Student: The target is the MioC protein from Micrococcales, or possibly one domain of it.

Target sequence: MKIIIVFGTETGESEFVAGDISDALGDRHEVVVENMKNVDIGSLDFNALYIVVCSTYGEGGMPSSAMPFYKALSKRRPNLSSLSYAMFGRGDSTYTETYSQGSEHIDRILSELGAVRYGEYGREDASDWDAPEDLAIEWAEELIEIVETGNEGVA

Starting binder: SRRLRRKIFKVRYMPMELIRLGMGNHPEVKRLISQFEDVVEEAAKVPADDTKRNQELIDQLRGIFDQLKALLIAKLAQ

Computed backbone of the complex, before any changes:
Amino acid sequence: MKIIIVFGTETGESEFVAGDISDALGDRHEVVVENMKNVDIGSLDFNALYIVVCSTYGEGGMPSSAMPFYKALSKRRPNLSSLSYAMFGRGDSTYTETYSQGSEHIDRILSELGAVRYGEYGREDASDWDAPEDLAIEWAEELIEIVETGNEGVA
Amino acid sequence: SRRLRRKIFKVRYMPMELIRLGMGNHPEVKRLISQFEDVVEEAAKVPADDTKRNQELIDQLRGIFDQLKALLIAKLAQ
């Protein structure tokens, strides 16, 4: 299938994570990686699965590279009922009230505009040194299995 | 190595948050940032297959991370 990974980052970690997912899926799928700041919401590919990799910045804010994407969606409010997406967010558990809220802003606007989220909402805790190194890759492989099994009509 | 690079990114988040919270001039934050920058500079010179040296740098990064995290937790408790 065609997969478009869009990342929103402040420190570069979400871009690195997007690259990890791309490398893991690229042998079996057509994978494109794009910075959210460069995404034209008028040209979204409704035949692709979008994987959103987005960090939380500060007390629940979204990273600067994600802001143009969010603002364009909020202002133009396109009908996204044909868009398929998945979410992988980075949070920081030291901010217990706003954990992962940056990526949750993206999830909320996409869902509000009709997009369908697949798989589990992936999350990595930036403040946890012992977090599994392959968390995002395992999450992505499980996501693809869910999407491909559903497309085969087995369940 | 890729593992070492991943840990570098994980540490880098902490000083950015501490600076955002107004601790950019805090002596311990400045010291830890300097230590972090030294590790990053050395990491760029270490071959990916030097597993012992990569692990030593990862262990140094963990020490820096733990100290930065303690400062962040203390700041947020104020």

The structures and binding outcomes here are model predictions, so experiments might show something different.

How does R2D/K10Y/Y13D, in the binder's first helix, fare?

Tutor: It comes out behind in the prediction. Originally, Arg2 forms salt bridges with target Asp20 and Asp23, Lys10 hydrogen-bonds to a target loop's backbone, and Tyr13 bonds to target Asp92. The variant cannot be placed reliably, so its contacts are unknown, but two extra carboxylates plausibly suit this acidic surface poorly.

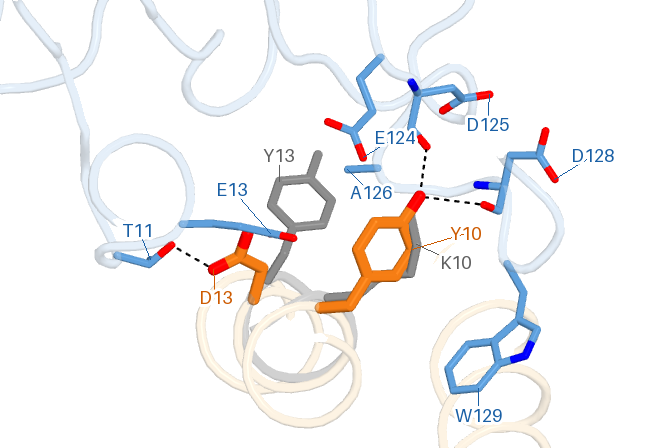
K10Y/Y13D near target Glu13, Asp128 and Trp129, with old side chains gray, new ones orange and target residues blue. In every panel, a dashed line is a polar contact in that particular model; the description keeps to bonds found in a majority of the models.

Student: What about F65Y/L76I, in the third helix?

Tutor: The prediction puts it behind. Tyr65 keeps phenylalanine's packing against target Ser127 and Trp129 and adds a backbone hydrogen bond, while Ile76 retains leucine's partners. Binder Lys69 stops packing against Ser127, but the contacts offer no clear explanation.

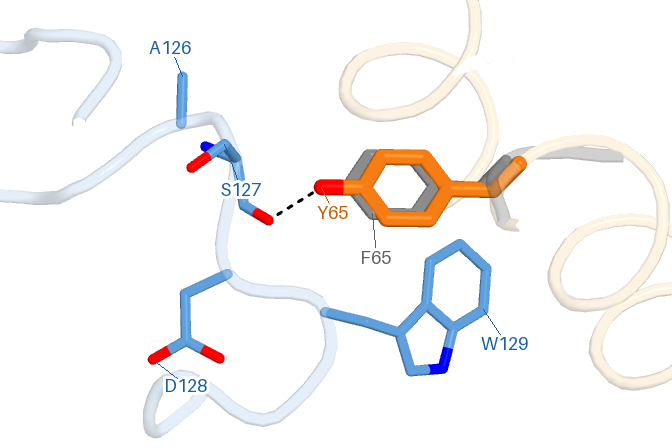
F65Y beside target Ser127 and Trp129.

Student: And K10I/R12E, in the first helix?

Tutor: This also comes out behind. Isoleucine cannot make Lys10's hydrogen bonds to the backbone of target Asp125 and Asp128, and only grazes Trp129. Position 12 still just brushes target Thr11, now with a negative charge. Either replacement could be responsible.

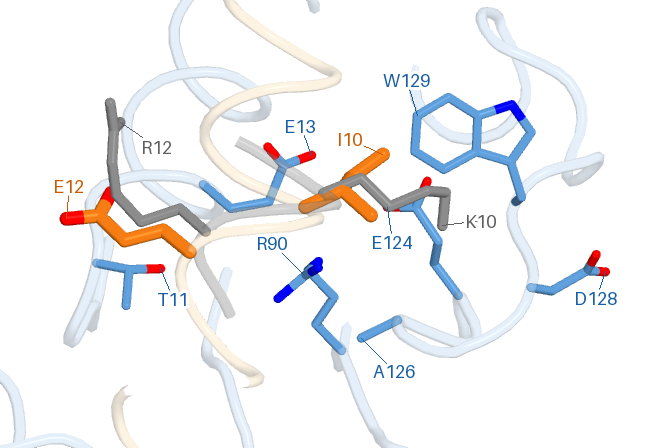
K10I/R12E near target Thr11, Asp128 and Trp129.

Student: What does M16F/D66F do?

Tutor: It comes out ahead in the prediction and becomes the working design. In the first helix, binder Phe16 extends methionine's contact with target Thr11 to Glu10 and Tyr57. In the third, Phe66 packs against target Trp129, where aspartate had no lasting contact. Added aromatic packing probably outweighs the lost salt bridge from binder Arg62 to target Asp130, though neither replacement is tested alone.

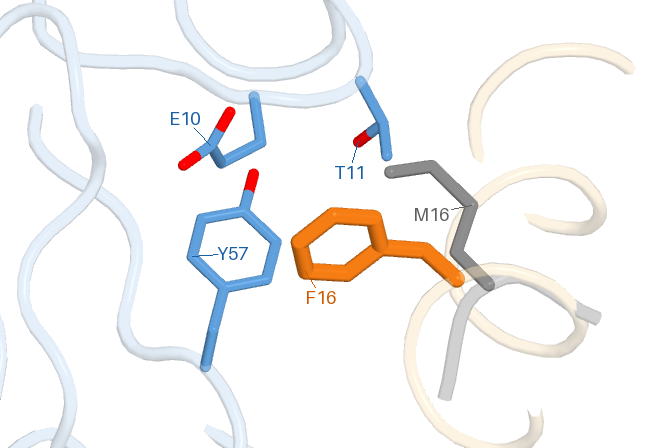
M16F beside target Glu10, Thr11 and Tyr57.

Student: How does R12K/R62D compare with that?

Tutor: It falls behind in the prediction. Lys12 adds a hydrogen bond to target Thr11's backbone, and Asp62 still lies against target Trp129. Reversing the charge near such an acidic loop may be the cost.

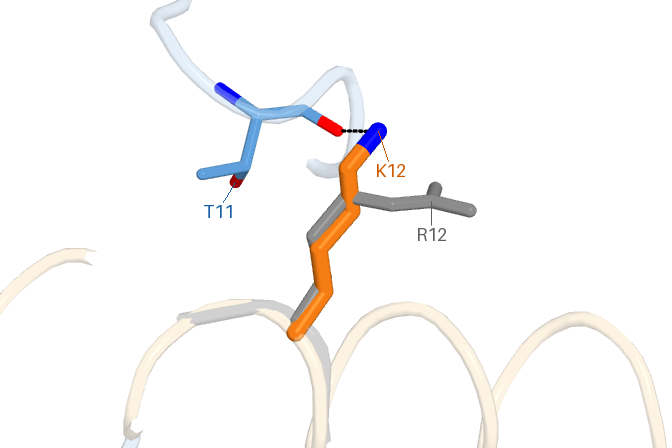
R12K beside target Thr11.

Student: What happens with F9Y/R62S/F65R?

Tutor: It comes out far behind. Tyr9, in the first helix, keeps its target partners Gly12, Glu13 and Phe16. Ser62 and Arg65 still touch target Trp129, but Arg65 trades packing on Ser127 for a backbone hydrogen bond, and binder Lys10, Tyr13 and Met14 each lose a packing contact. The loss of predicted binding may reflect a looser overall fit.

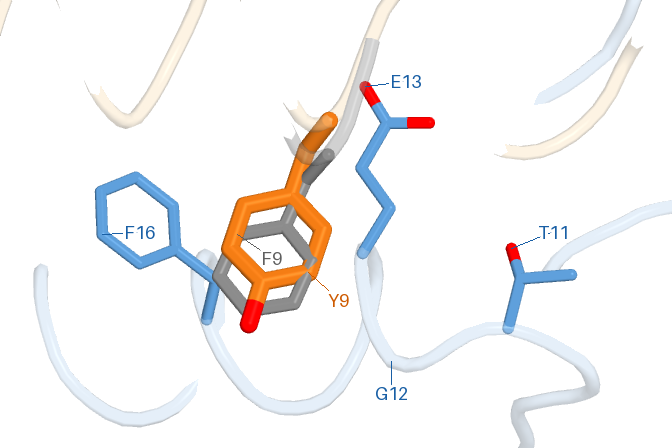
F9Y beside target Gly12, Glu13 and Phe16.

Student: And R6Y/I33T?

Tutor: The prediction places it ahead, making it the working design. In the first helix, Tyr6 replaces arginine's salt bridge to target Glu124 with a hydrogen bond and packs against that residue as well as target Phe16 and Glu133. A ring with a polar tip seems to suit this site. Thr33, in the second helix, has no lasting target contact, though it could contribute indirectly.

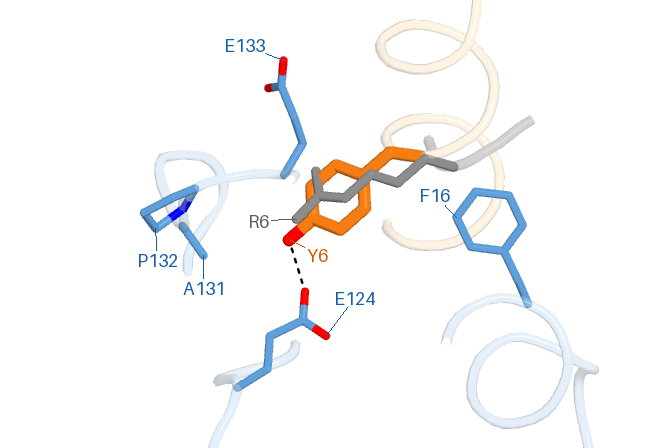
R6Y among target Phe16, Glu124 and Glu133.

Student: How about F9L/L61Q?

Tutor: That pair comes out behind. Leu9 keeps target Gly12 and Phe16 but loses Glu13, perhaps because it covers less surface than a ring. Gln61, in the third helix, still touches target Trp129, but offers it a more polar partner than leucine.

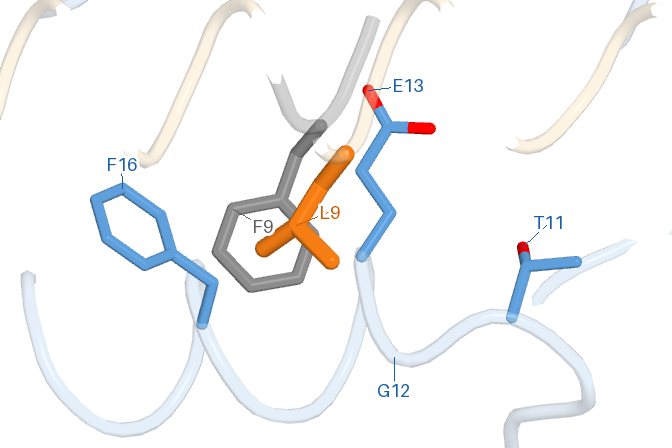
F9L beside target Gly12, Glu13 and Phe16.

Student: Where does R12S/R62K/L72I land?

Tutor: Behind the working design in the prediction. Ser12 only skims target Thr11, and Ile72, in the third helix, only skims target Thr94; both predecessors packed there. Lys62 keeps its charge and its contact with target Trp129, so thinner packing at the other two sites is a plausible cause.

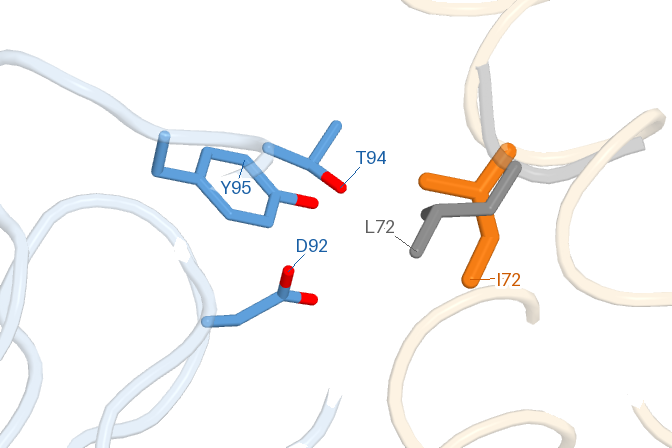
L72I near target Thr94 and Tyr95.

Student: What about E17I/F65V?

Tutor: It comes out behind. In the first helix, Ile17 packs against target Tyr57 and Tyr95 but gives up glutamate's hydrogen bonds to Tyr95 and the Gly58 backbone. The smaller Val65 loses target Ser127, and binder Lys10 loses much of its hold on that loop. Any of these losses could matter.

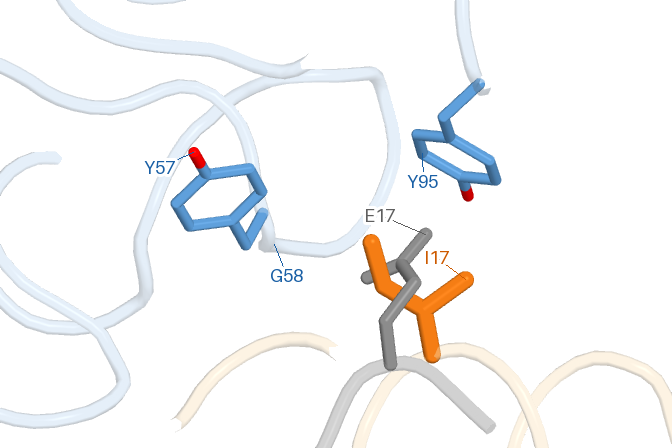
E17I beside target Tyr57, Gly58 and Tyr95.

Student: And K7Q/R12T/K69S?

Tutor: The prediction puts it far behind. Lys7, in the first helix, and Lys69, in the third, hydrogen-bond to the backbone of target Trp129 and Ser127 respectively. Gln7 keeps only packing, Ser69 has no lasting contact, and Thr12 scarcely reaches target Thr11. Binder Arg3 and Lys10 also lose salt bridges. Removing three long, positive side chains probably costs both reach and attraction.

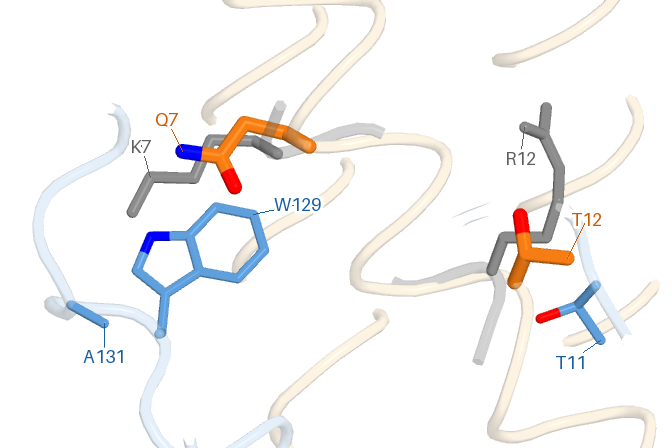
K7Q/R12T near target Thr11 and Trp129.

Student: How does K10F/L21Q do?

Tutor: It comes out behind. Phe10 packs along the target loop but cannot make lysine's salt bridge to Glu124 or its backbone bonds to Asp125 and Asp128. Gln21, in the first helix, gains hydrogen bonds to target Glu59 and Tyr95, which apparently do not compensate.

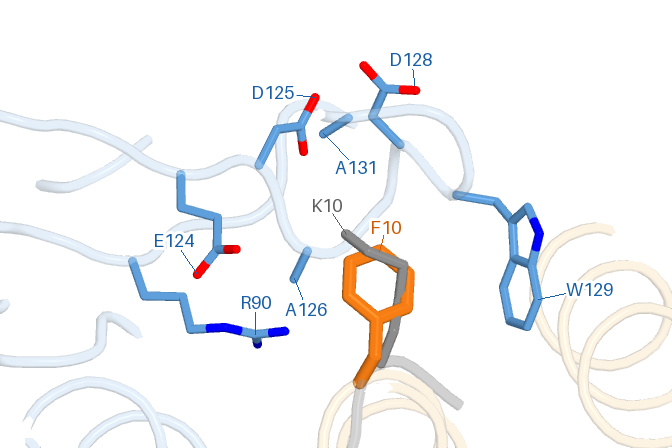
K10F beside target Glu124, Asp125, Asp128 and Trp129.

Student: What of E17G/R20Q, both in the first helix?

Tutor: This trails in the prediction. Gly17 loses both of glutamate's hydrogen bonds and may destabilize the helix. Gln20 picks up a bond to target Gly58's backbone and packs against Tyr57, but binder Tyr13 loses its bond to target Asp92.

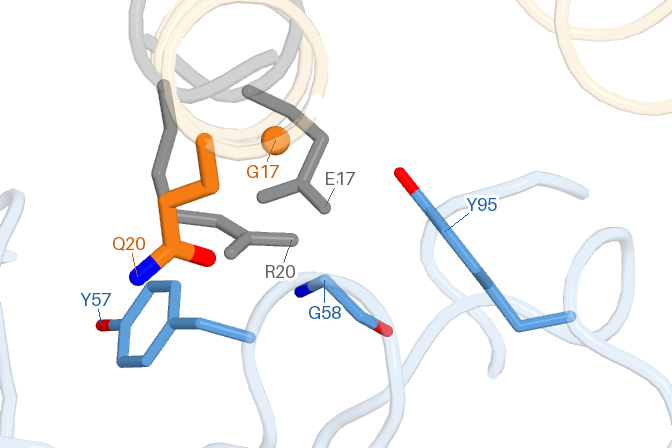
E17G/R20Q near target Tyr57, Gly58 and Tyr95.

Student: And Y6H/P15V/G63P?

Tutor: It comes out ahead and becomes the working design. His6 preserves the hydrogen bond to target Glu124 and packs against Ala131 and Glu133, leaving target Phe16. Binder Arg5 gains a salt bridge to target Asp20, while Arg3 loses one to Glu133. Positions 15 and 63 make no lasting target contact. Removing proline may steady the first helix, but the third gains one, so the source of the improvement is unclear.

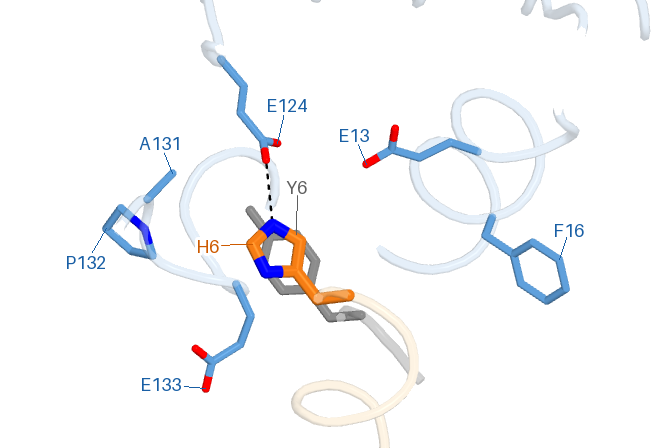
Y6H beside target Glu124, Ala131 and Glu133.

Student: What does L21V/E42Q change?

Tutor: It comes out about level in the prediction, so the working design stays. Valine, like leucine, only brushes target Tyr95, and position 42, in the second helix, has no lasting target contact.

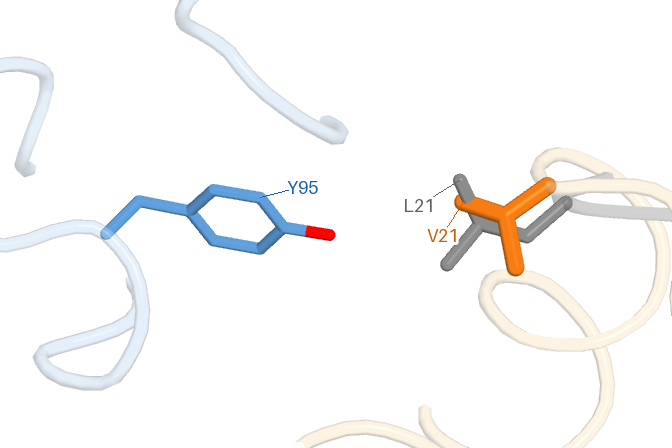
L21V near target Tyr95.

Student: And E42Q/D49S?

Tutor: Again the prediction is roughly even, and neither is kept. Position 49 lies in a binder loop and, like 42, does not engage the target, which may explain why removing these acids matters little.

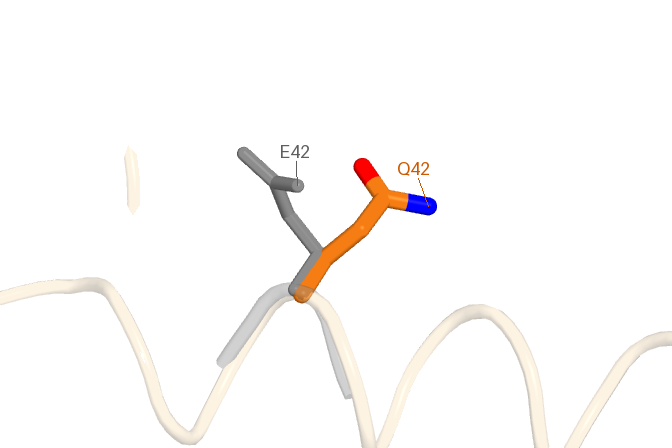
E42Q, with no target residue close enough to draw.

Student: How about H6L/Y13N?

Tutor: It comes out behind. Leu6 packs against target Phe16 and Glu133 but cannot hydrogen-bond to Glu124. Asn13 bonds to target Thr11 and Glu13, giving up tyrosine's bond to Asp92 and its packing against Tyr57, Asp92 and Ala126. Both sites may prefer a ring that also hydrogen-bonds.

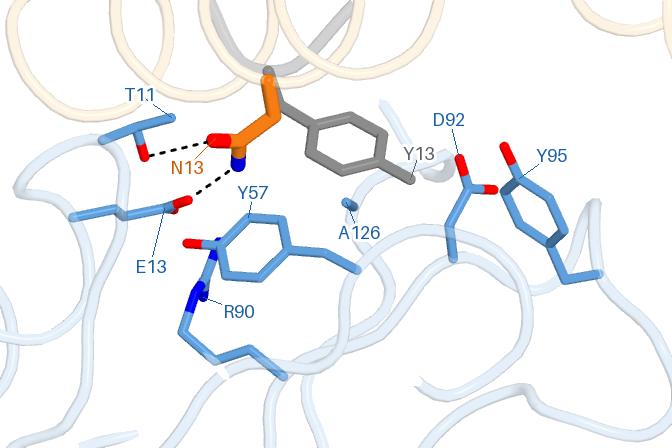
Y13N among target Thr11, Glu13, Tyr57 and Asp92.

Student: What happens with I19K/D38S?

Tutor: The prediction shows little difference, and the working design stands. These first- and second-helix positions have no lasting target contact before or after, suggesting that extra positive charge needs a nearby partner to help.

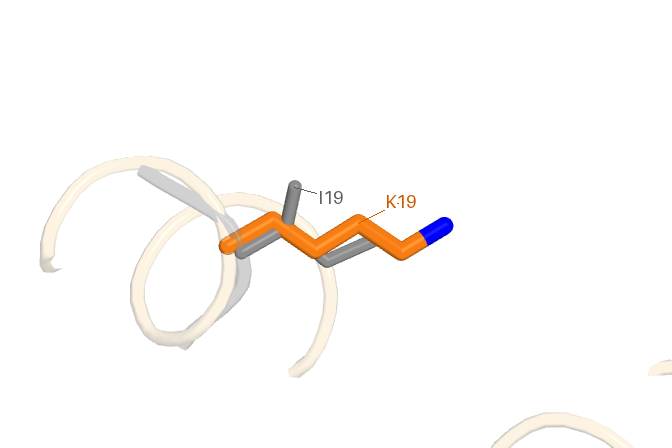
I19K, with no target residue close enough to draw.

Student: And E17Q/F65R?

Tutor: That comes out behind. Gln17 keeps both hydrogen bonds, while Arg65 again swaps packing on target Ser127 for a backbone bond, and binder Leu61 loses contact with target Trp129. This points toward position 65, though it does not clear Gln17.

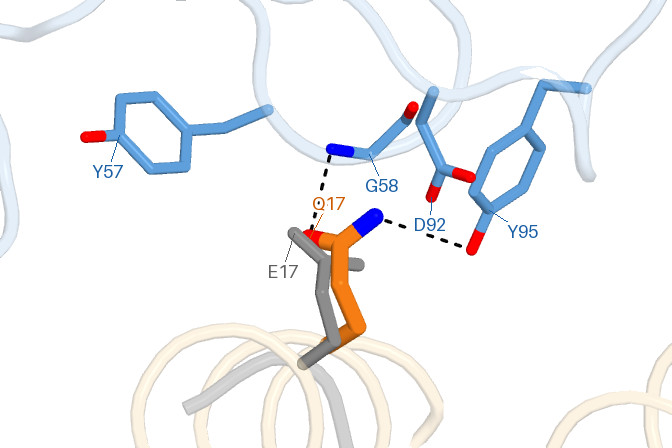
E17Q beside target Gly58 and Tyr95.

Student: Which design is best overall?

Tutor: The working design carrying R6H/P15V/M16F/I33T/G63P/D66F. It comes out far ahead of the start in the prediction, with a confidently modelled interface.

Final binder: SRRLRHKIFKVRYMVFELIRLGMGNHPEVKRLTSQFEDVVEEAAKVPADDTKRNQELIDQLRPIFFQLKALLIAKLAQ

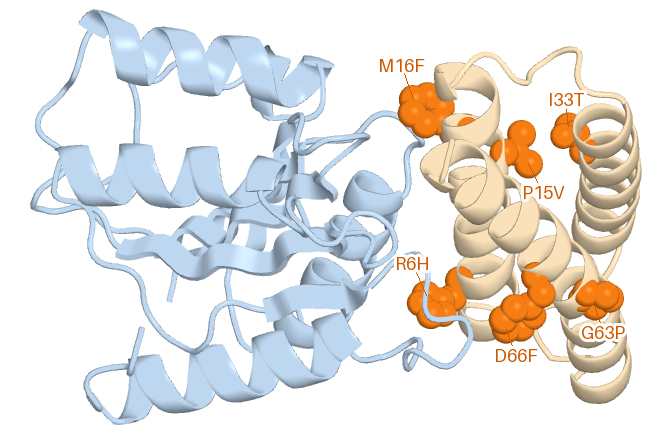
The final complex, with the target pale blue, the binder pale orange and side chains that differ from the start as orange spheres.

Student: What does this target want from a binder?

Tutor: The predictions favor aromatic packing combined with well-placed positive charge, although replacements always came in groups, so individual preferences are inferences.

On the binder's first helix, Arg2 and Arg5 pair with target Asp20, while Lys7 and Lys10 grip the backbone of the Trp129 loop. Position 6 suits histidine or tyrosine, bonding to target Glu124. Phe9 covers target Gly12, Glu13 and Phe16, and binder Phe16 rests against target Thr11 and Tyr57. Tyr13 bonds to target Asp92, and Glu17 to target Gly58 and Tyr95.

On the third helix, Leu61, Arg62, Phe65 and Phe66 gather around target Trp129, Lys69 bonds to target Ser127's backbone, and Leu72 and Leu76 pack against target Thr94.

The predictions argue against replacing the loop-binding lysines, shrinking the rings at 9, 13 and 65, or turning interface arginines into acids. An extra hydrogen bond is no guarantee of improvement: Tyr65 and Arg65 both make one, yet every variant replacing Phe65 comes out behind.